# Side-chain choices in a minibinder for a phosphotransferase IIA component

The target is the lichenan-specific phosphotransferase enzyme IIA component.

Target sequence: MMTTAEQIPFQLILNSGNARSFAMEALQFAKQGKMAEADEAMAKAKEAINEAHHFQTELIQSEARGEKTEISVLLIHAQDHLMNAITVKELAAEFIDLYKKLEAKGE

Starting minibinder sequence: HNMTPEELQAKINELKEIREEKVAELAAKEEHIGDKEDKQVTAEIVRNHHEHLEILLAIIQRAYDKGDLADAQEMSEIMQKMLERVEELLAMI

Modelled complex:
């Protein structure tokens, strides 16, 4: 699939933002005891991260084929958003597990 | 349906105006949240979306300016859905 110079940073930023948003929503659901909703939102966060990784993988494969990819401040910024979103999702998952254990103990 | 270039630029301008309206709506709602933690977190989520959407609109406009009209149209359709999601989040505040 051919990807333009504009599509990659667009998709990275879009999916990173969505992943972070879904992870934070999942955490809020877990705080409210809405564990099914929390799990559903985490699944959406994972899906968004997987979509961002698809575009990242396409970049790596294109470079391995000898195709030059322009490295820009925008692309670097998009990568920072992706790493941030992954970190937020991983921490939210740990906190959700904690809320589930707290509710099981007697809430 | 492929938009004409004129229709697509008008759509991009409309999306920019809608985003600015949603930014103003967030600011107005933030004045009345007080100490409600859940609403404060939702407002932060919307604020983060606005920062990302500003960058995404700039990318859409650049694609349009370079003549990548199919990409600009696809990205504009995605932007429309994102603004609808922002509206849903704003309703929670």
């Amino acid at each position: 699939m051919m990807t333009t110079a504009e599509q990659i940073p667009f998709q990275l930023i879009l999916n990173s933002g969505n992943a972070r948003s879904f992870a934070m929503e999942a955490l809020q659901f877990a705080k409210q005891g809405k564990m099914a909703e929390a799990d559903e939102a985490m699944a959406k966060a994972k899906e968004a991260i997987n979509e961002a990784h698809h575009f990242q993988t396409e970049l790596i494969q294109s470079e391995a084929r000898g195709e030059k990819t322009e490295i820009s401040v925008l692309l670097i910024h998009a990568q920072d958003h992706l790493m941030n979103a992954i970190t937020v999702k991983e921490l939210a998952a740990e906190f959700i597990d904690l809320y589930k254990k707290l509710e099981a103990k007697g809430e | 349906h492929n938009m004409t270039p004129e229709e697509l630029q008008a759509k991009i301008n409309e999306l920019k105006e809608i985003r600015e309206e949603k930014v103003a709506e967030l600011a107005a709602k933030e004045e009345h949240i007080g100490d409600k933690e859940d609403k404060q977190v939702t407002a932060e989520i919307v604020r983060n979306h606005h920062e990302h959407l500003e960058i995404l609109l700039a990318i859409i406009q650049r694609a349009y300016d370079k003549g990548d009209l199919a990409d600009a149209q696809e990205m504009s359709e995605i932007m429309q859905k994102m603004l609808e999601r922002v509206e849903e989040l704003l309703a929670m505040i």

All structures and binding outcomes described here are computed predictions, and none comes from an assay.

## Along binder helix 2

The first variant, R19Y/R62K, is disfavored by the calculation relative to the starting design. Binder position 19, in helix 1, makes no lasting contact with the target as either arginine or tyrosine. In helix 2, the binder's Arg62 lies against the target's Glu6 and forms a salt bridge with it, whereas Lys62 only grazes that glutamate. The binder's Lys66 gains contact with Glu6, but hydrogen bonds from binder Glu74 to target Gln7 and from binder Arg85 to target Ser21 disappear. This variant alone cannot tell us which mutation is responsible. The starting design remains the running best.

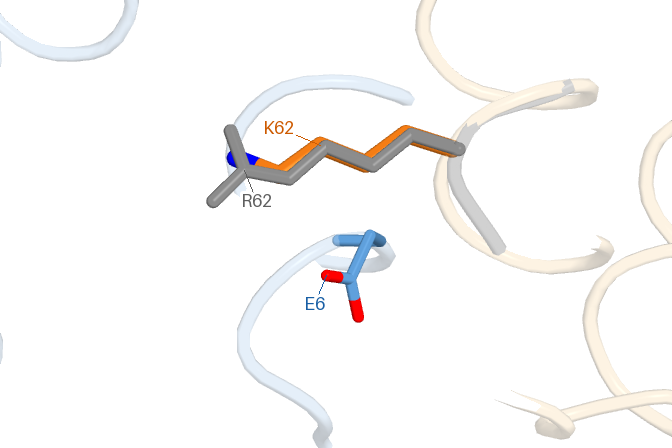
R62K beside the target's Glu6, with the old side chain in gray, the new one in orange and the target in blue. Throughout, dashed lines are the polar contacts of just the one model drawn; the text counts only contacts that most of the models share.

Next comes H52D, which the calculation disfavors. The binder's His52 rests against the target's Ile13, Gly17 and His81, and hydrogen bonds to His81. The smaller Asp52 hydrogen bonds to both His77 and His81 of the target but stays closely packed only with Ile13. Contacts also shift elsewhere: binder His49, Ile78 and Leu89 gain target Gly17, Gln11 and Ser21, respectively. Meanwhile, binder Glu37 loses its salt bridge to target Lys31, binder Val41 leaves target Gln28, and binder His49 loses its hydrogen bond to target Ser21. In this background the losses appear to outweigh the gains.

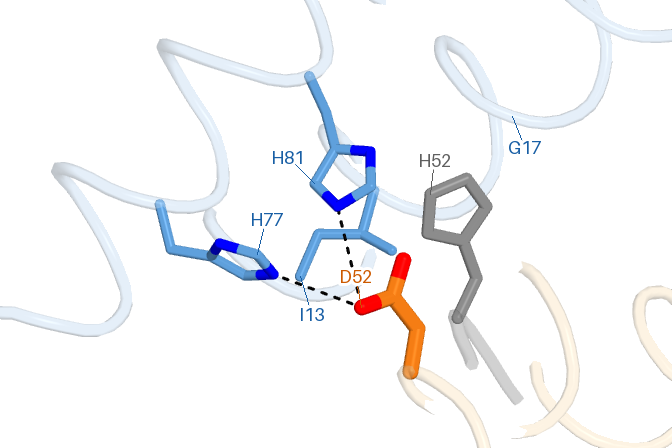
H52D with the target's Ile13, Gly17, His77 and His81.

The pair I55Q/L89H is also disfavored. The binder's Ile55 only brushes the target's Ile13, Leu74 and His77, and its Leu89, in helix 3, makes similarly light contact with target Ser21 and Glu25. After the mutations, Gln55 hydrogen bonds to target His77 and His81, and His89 to target Glu25. These added bonds do not explain the outcome. One possibility is that they fail to repay the cost of taking polar groups out of water.

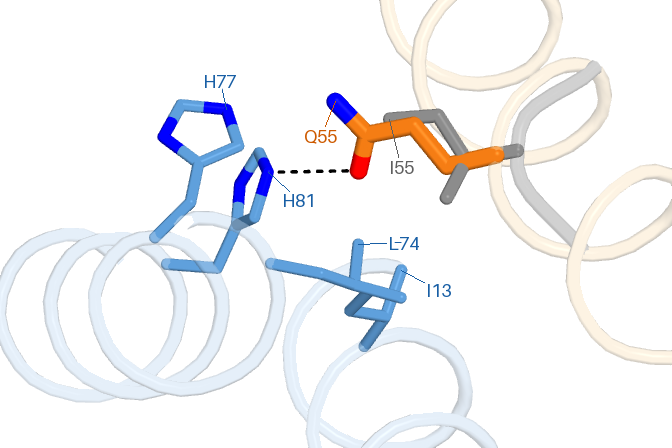
I55Q with the target's Ile13, Leu74, His77 and His81.

I59V removes a single methylene group, and the calculation strongly disfavors it. The binder's Ile59 fits against a hydrophobic patch formed by the target's Pro9, Phe10 and Leu74. Val59 still reaches Phe10 and Leu74 but loses Pro9, and the binder's Met75 loses contact with target Gln7. Valine keeps the branching and nonpolar character of isoleucine, so the likely problem is that it leaves this patch underfilled.

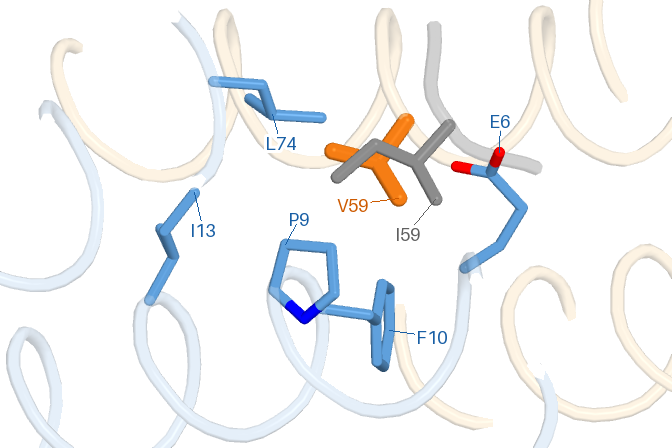
I59V among the target's Glu6, Pro9, Phe10, Ile13 and Leu74.

On its own, R62K is neither favored nor disfavored, and it is not carried forward. Lys62 stays against the target's Glu6 without the salt bridge that arginine makes. As before, binder Lys66 gains contact with Glu6, and binder Arg85 loses its hydrogen bond to target Ser21. The salt bridge from position 62 thus seems dispensable, perhaps because Lys66 already pairs with the same glutamate. This also suggests that the first variant's penalty comes from R19Y or from the combination.

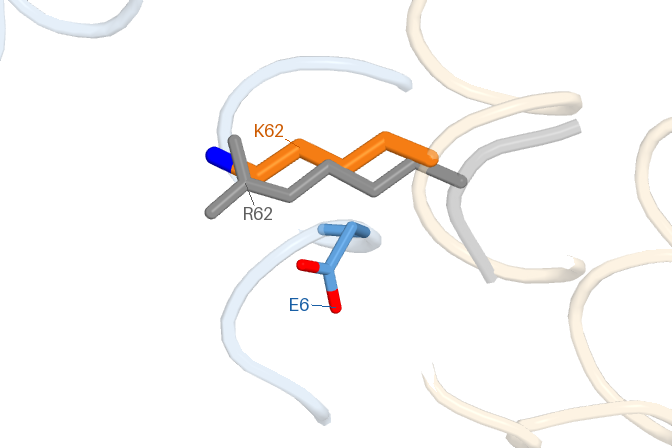
R62K next to the target's Glu6.

With N48W/H49F, the design is strongly disfavored. The binder's Asn48 has only glancing contact with target Arg20, while its His49 lies against target Ser21 and hydrogen bonds to it. Trp48 now covers the target's Gly17 and Arg20, and Phe49 meets Gly17 and Ser21 but has no side-chain group for the hydrogen bond. Farther away, binder Thr42 loses its hydrogen bond to target Gln28, and binder Met75 and Met82 part from target Glu6 and Asn18, respectively. Such scattered losses suggest that the added bulk changes how the helices sit, although the effects of the two mutations cannot be separated.

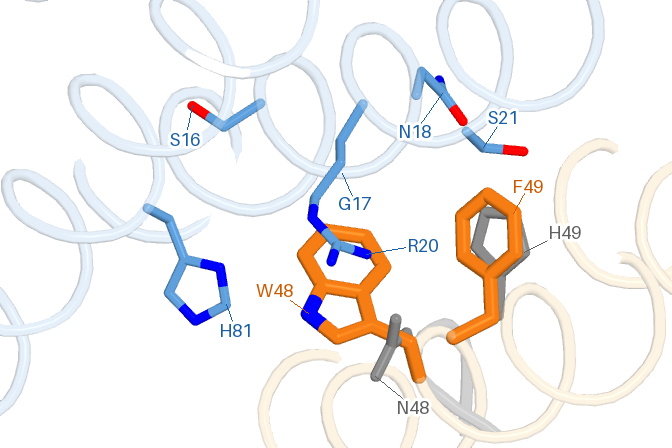
N48W/H49F with the target's Ser16, Gly17, Asn18, Arg20, Ser21 and His81.

L56K is heavily disfavored by the calculation. The binder's Leu56 nestles among the target's Phe10, Ile13 and Leu14, at the hydrophobic center of the interface. With lysine here, the binder cannot be placed reliably on the target, so there are no new contacts to interpret. A reasonable inference is that these nonpolar neighbors offer nothing to compensate for burying a charge.

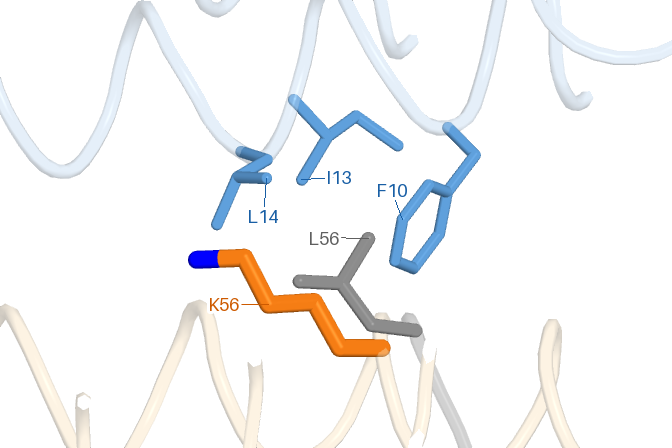
L56K with the target's Phe10, Ile13 and Leu14.

## The edges of the interface

For D38N/R85N, the calculation favors the running best, still the starting design, over the variant. Binder position 38, in helix 2, makes a backbone hydrogen bond with target Gln28 as either aspartate or asparagine. The visible change is in helix 3, where the binder's Arg85 hydrogen bonds to target Ser21, lies along target Phe22 and forms a salt bridge with target Glu25. The short, neutral Asn85 keeps none of these. That loss is a plausible cause, but a contribution from D38N cannot be excluded.

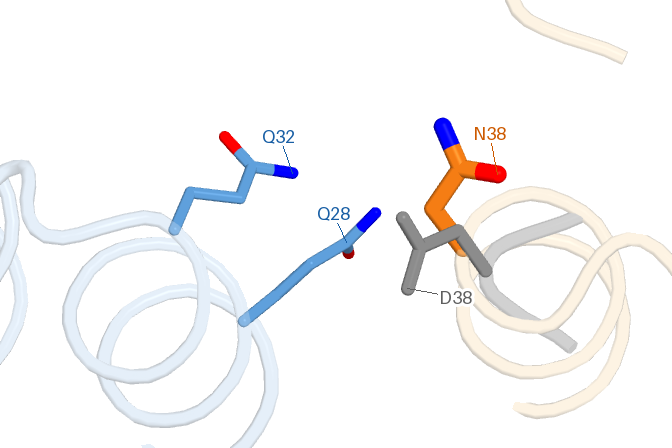
D38N beside the target's Gln28 and Gln32.

I55L comes out about level with the running best and is not kept. Where the binder's Ile55 skims the surface, Leu55 settles against the target's Ile13, His77 and His81. However, the hydrogen bond from binder Thr42 to target Gln28 is lost. The two effects may cancel, or closer packing at this position may simply count for little.

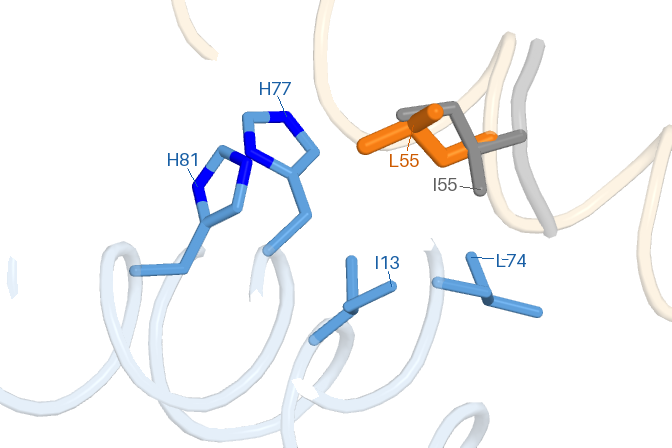
I55L with the target's Ile13, Leu74, His77 and His81.

The mutation E74Y is disfavored by a wide margin. In helix 3, the binder's Glu74 hydrogen bonds to the target's Gln7. The tyrosine variant yields no trustworthy model of the complex, so the cause is uncertain. The large ring may fit poorly at this polar edge, or the negative charge may matter.

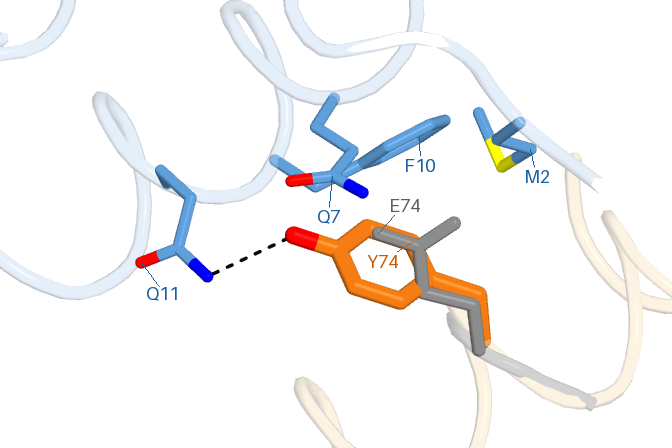
E74Y, with the old binder laid onto the new pose, near the target's Met2, Gln7, Phe10 and Gln11.

E37D preserves the charge, yet the calculation strongly disfavors it. The binder's Glu37, early in helix 2, forms a salt bridge with the target's Lys31. Asp37, one methylene shorter, has no persistent target partner, and the distant hydrogen bond from binder Glu74 to target Gln7 also goes. It appears that a charge here helps only if the side chain can carry it far enough.

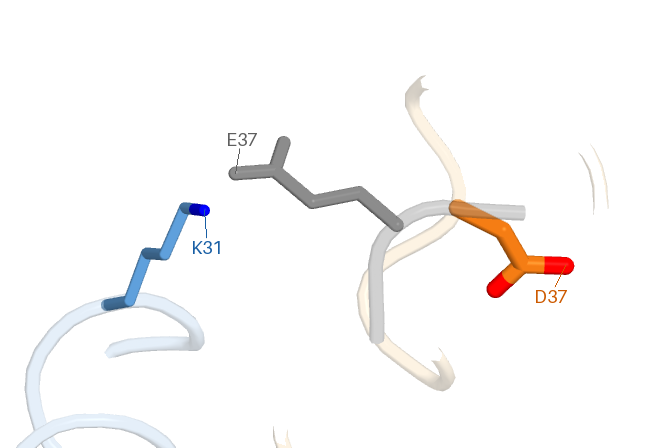
E37D beside the target's Lys31.

R85H is likewise strongly disfavored. The binder's His85 retains none of arginine's interactions with the target's Ser21, Phe22 and Glu25, and binder Thr42 loses its hydrogen bond to target Gln28. This variant isolates position 85, and histidine loses the same contacts as asparagine. Arginine probably suits the site because its long side chain can lie along an aromatic ring while presenting a positive, hydrogen-bonding tip to the polar residues nearby.

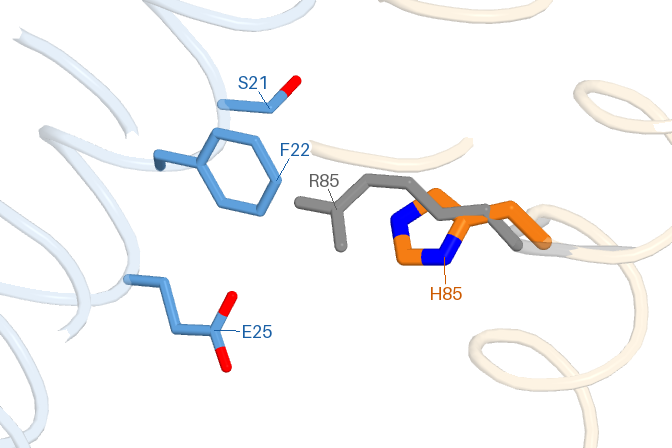
R85H with the target's Ser21, Phe22 and Glu25.

## Helix 3 and the surface around the target's Phe10

The variant I78Q/M92K is favored by the calculation and becomes the running best. The binder's Ile78 contacts the target's Phe10 and Leu14, and Gln78 preserves both contacts while adding a hydrogen bond to target Gln11. Near the binder's C terminus, Met92 has no regular partner on the target, whereas Lys92 forms a salt bridge with target Glu25. Binder Leu89 also comes against Glu25, and binder Met82 loses target Asn18. Each mutation adds a polar interaction without giving up packing at its own position, so either or both could account for the gain.

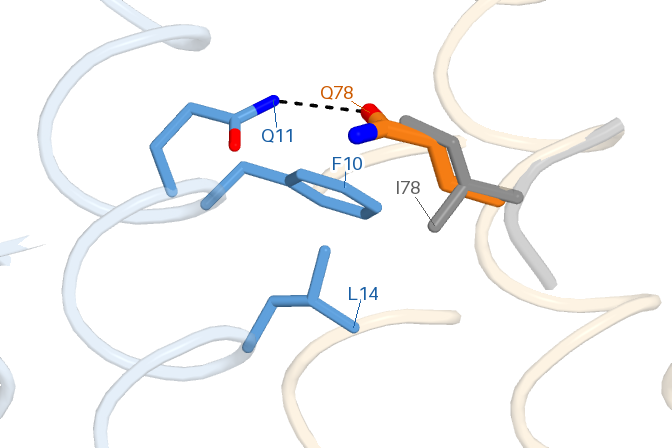
I78Q with the target's Phe10, Gln11 and Leu14.

Added to this new background, I59M is disfavored and is dropped. The binder's Ile59 here touches the target's Glu6 as well as Pro9, Phe10 and Leu74. Met59 keeps the hydrophobic partners but loses Glu6, while binder His52 and Ile55 lose contact with target Gly17 and Ile13, respectively. Taken with I59V, this suggests that the site is sensitive to shape, since neither a shorter nor a longer, more flexible nonpolar side chain matches isoleucine.

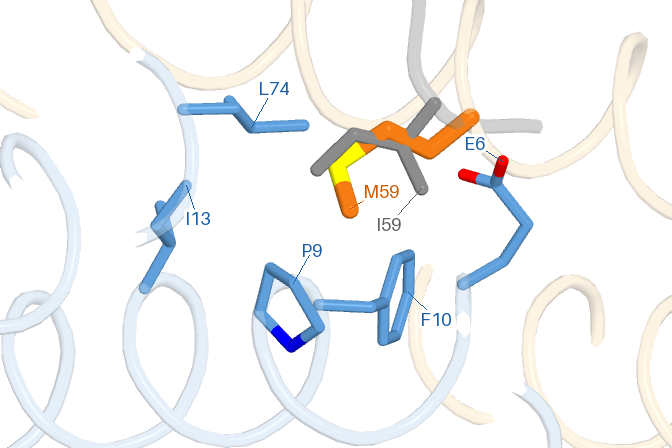
I59M among the target's Glu6, Pro9, Phe10, Ile13 and Leu74.

Next is M79V, which the calculation favors, so it joins I78Q/M92K in the running best. The binder's Met79, in helix 3, does not consistently engage the target, but Val79 sits against the target's Phe10. The contact between binder Leu89 and target Glu25 is lost. The compact valine may let the binder close more snugly around the aromatic ring. A smaller side chain can therefore gain a contact that a longer one misses.

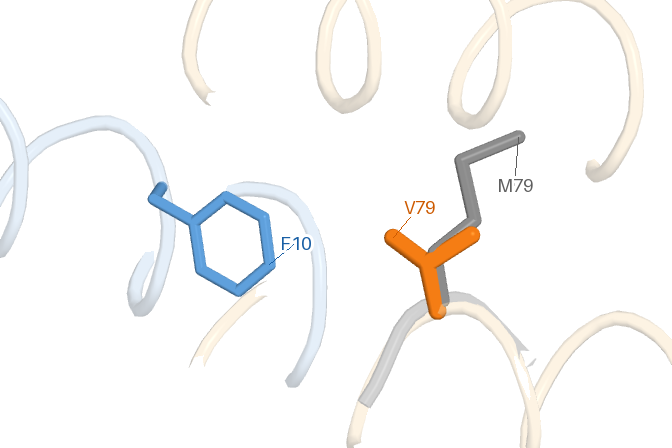
M79V beside the target's Phe10.

## Opposite the target's His81

H52D, now made on the I78Q/M79V/M92K background, is favored by the calculation and is carried forward. In this design the binder's His52 rests against the target's Ile13 and His81 and hydrogen bonds to His81, with no firm contact to target Gly17. Asp52 retains all of these interactions, and the losses elsewhere that accompany it in the starting design do not recur. That may explain why the penalty disappears, though the contacts do not explain the gain. The same mutation can have opposite outcomes in different backgrounds.

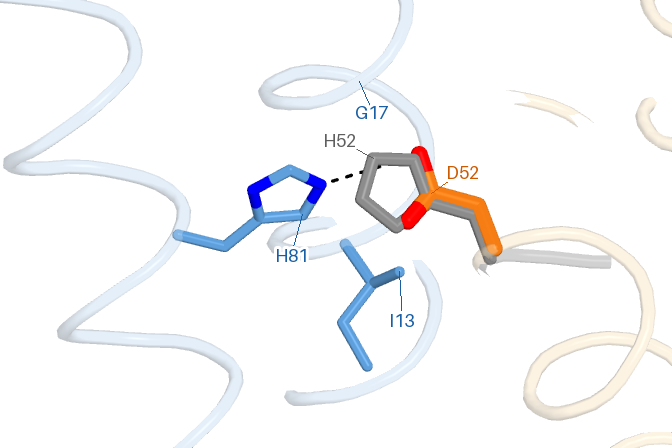
H52D with the target's Ile13, Gly17 and His81.

## The interface as a whole

The best design overall carries H52D/I78Q/M79V/M92K. The calculation strongly favors it over the starting design, and its interface is predicted with confidence.

Final sequence: HNMTPEELQAKINELKEIREEKVAELAAKEEHIGDKEDKQVTAEIVRNHHEDLEILLAIIQRAYDKGDLADAQEMSEQVQKMLERVEELLAKI

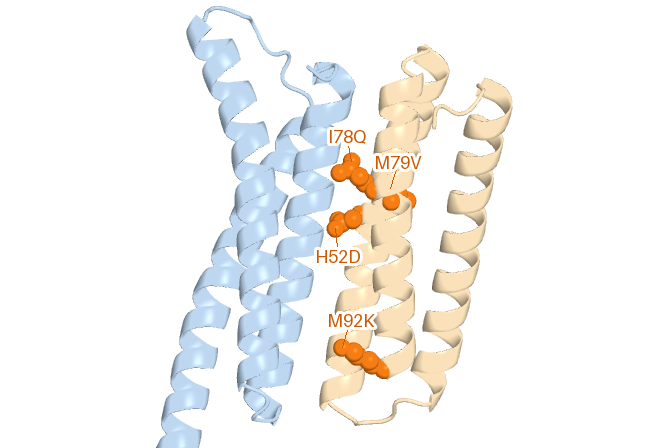
The whole final complex, with the target in pale blue, the binder in pale orange and the side chains of H52D/I78Q/M79V/M92K as orange spheres.

The predictions favor a closely fitted nonpolar center over the target's Phe10, Ile13 and Leu14. The binder supplies it with Leu56, Ile59 and Ile60 from helix 2 and Met75, Val79 and Met82 from helix 3. Among the side chains tried, leucine is preferred at 56, isoleucine at 59 and valine at 79. Beside this center, the favored design uses polar side chains that both pack and hydrogen bond: binder Gln78, tested only together with Lys92, bonds to target Gln11, and binder Asp52 bonds to target His81. Aspartate at 52 is favored only in the background carrying the other three mutations.

At the edges, the predictions favor long, charged side chains that reach their partners. Binder Glu37 pairs with target Lys31, binder Glu74 with target Gln7, and binder Arg85 with target Ser21, Phe22 and Glu25, where binder Lys92 adds a salt bridge. The binder's Arg62 and Lys66 meet the target's Glu6, and lysine is tolerated at 62.

The predictions argue against a buried lysine at binder position 56, a change of shape at 59, shorter side chains at 37 or 85, tyrosine at 74, and large aromatics together at 48 and 49. They also caution against judging a mutation by its new contacts alone, because added hydrogen bonds or packing do not always improve predicted binding.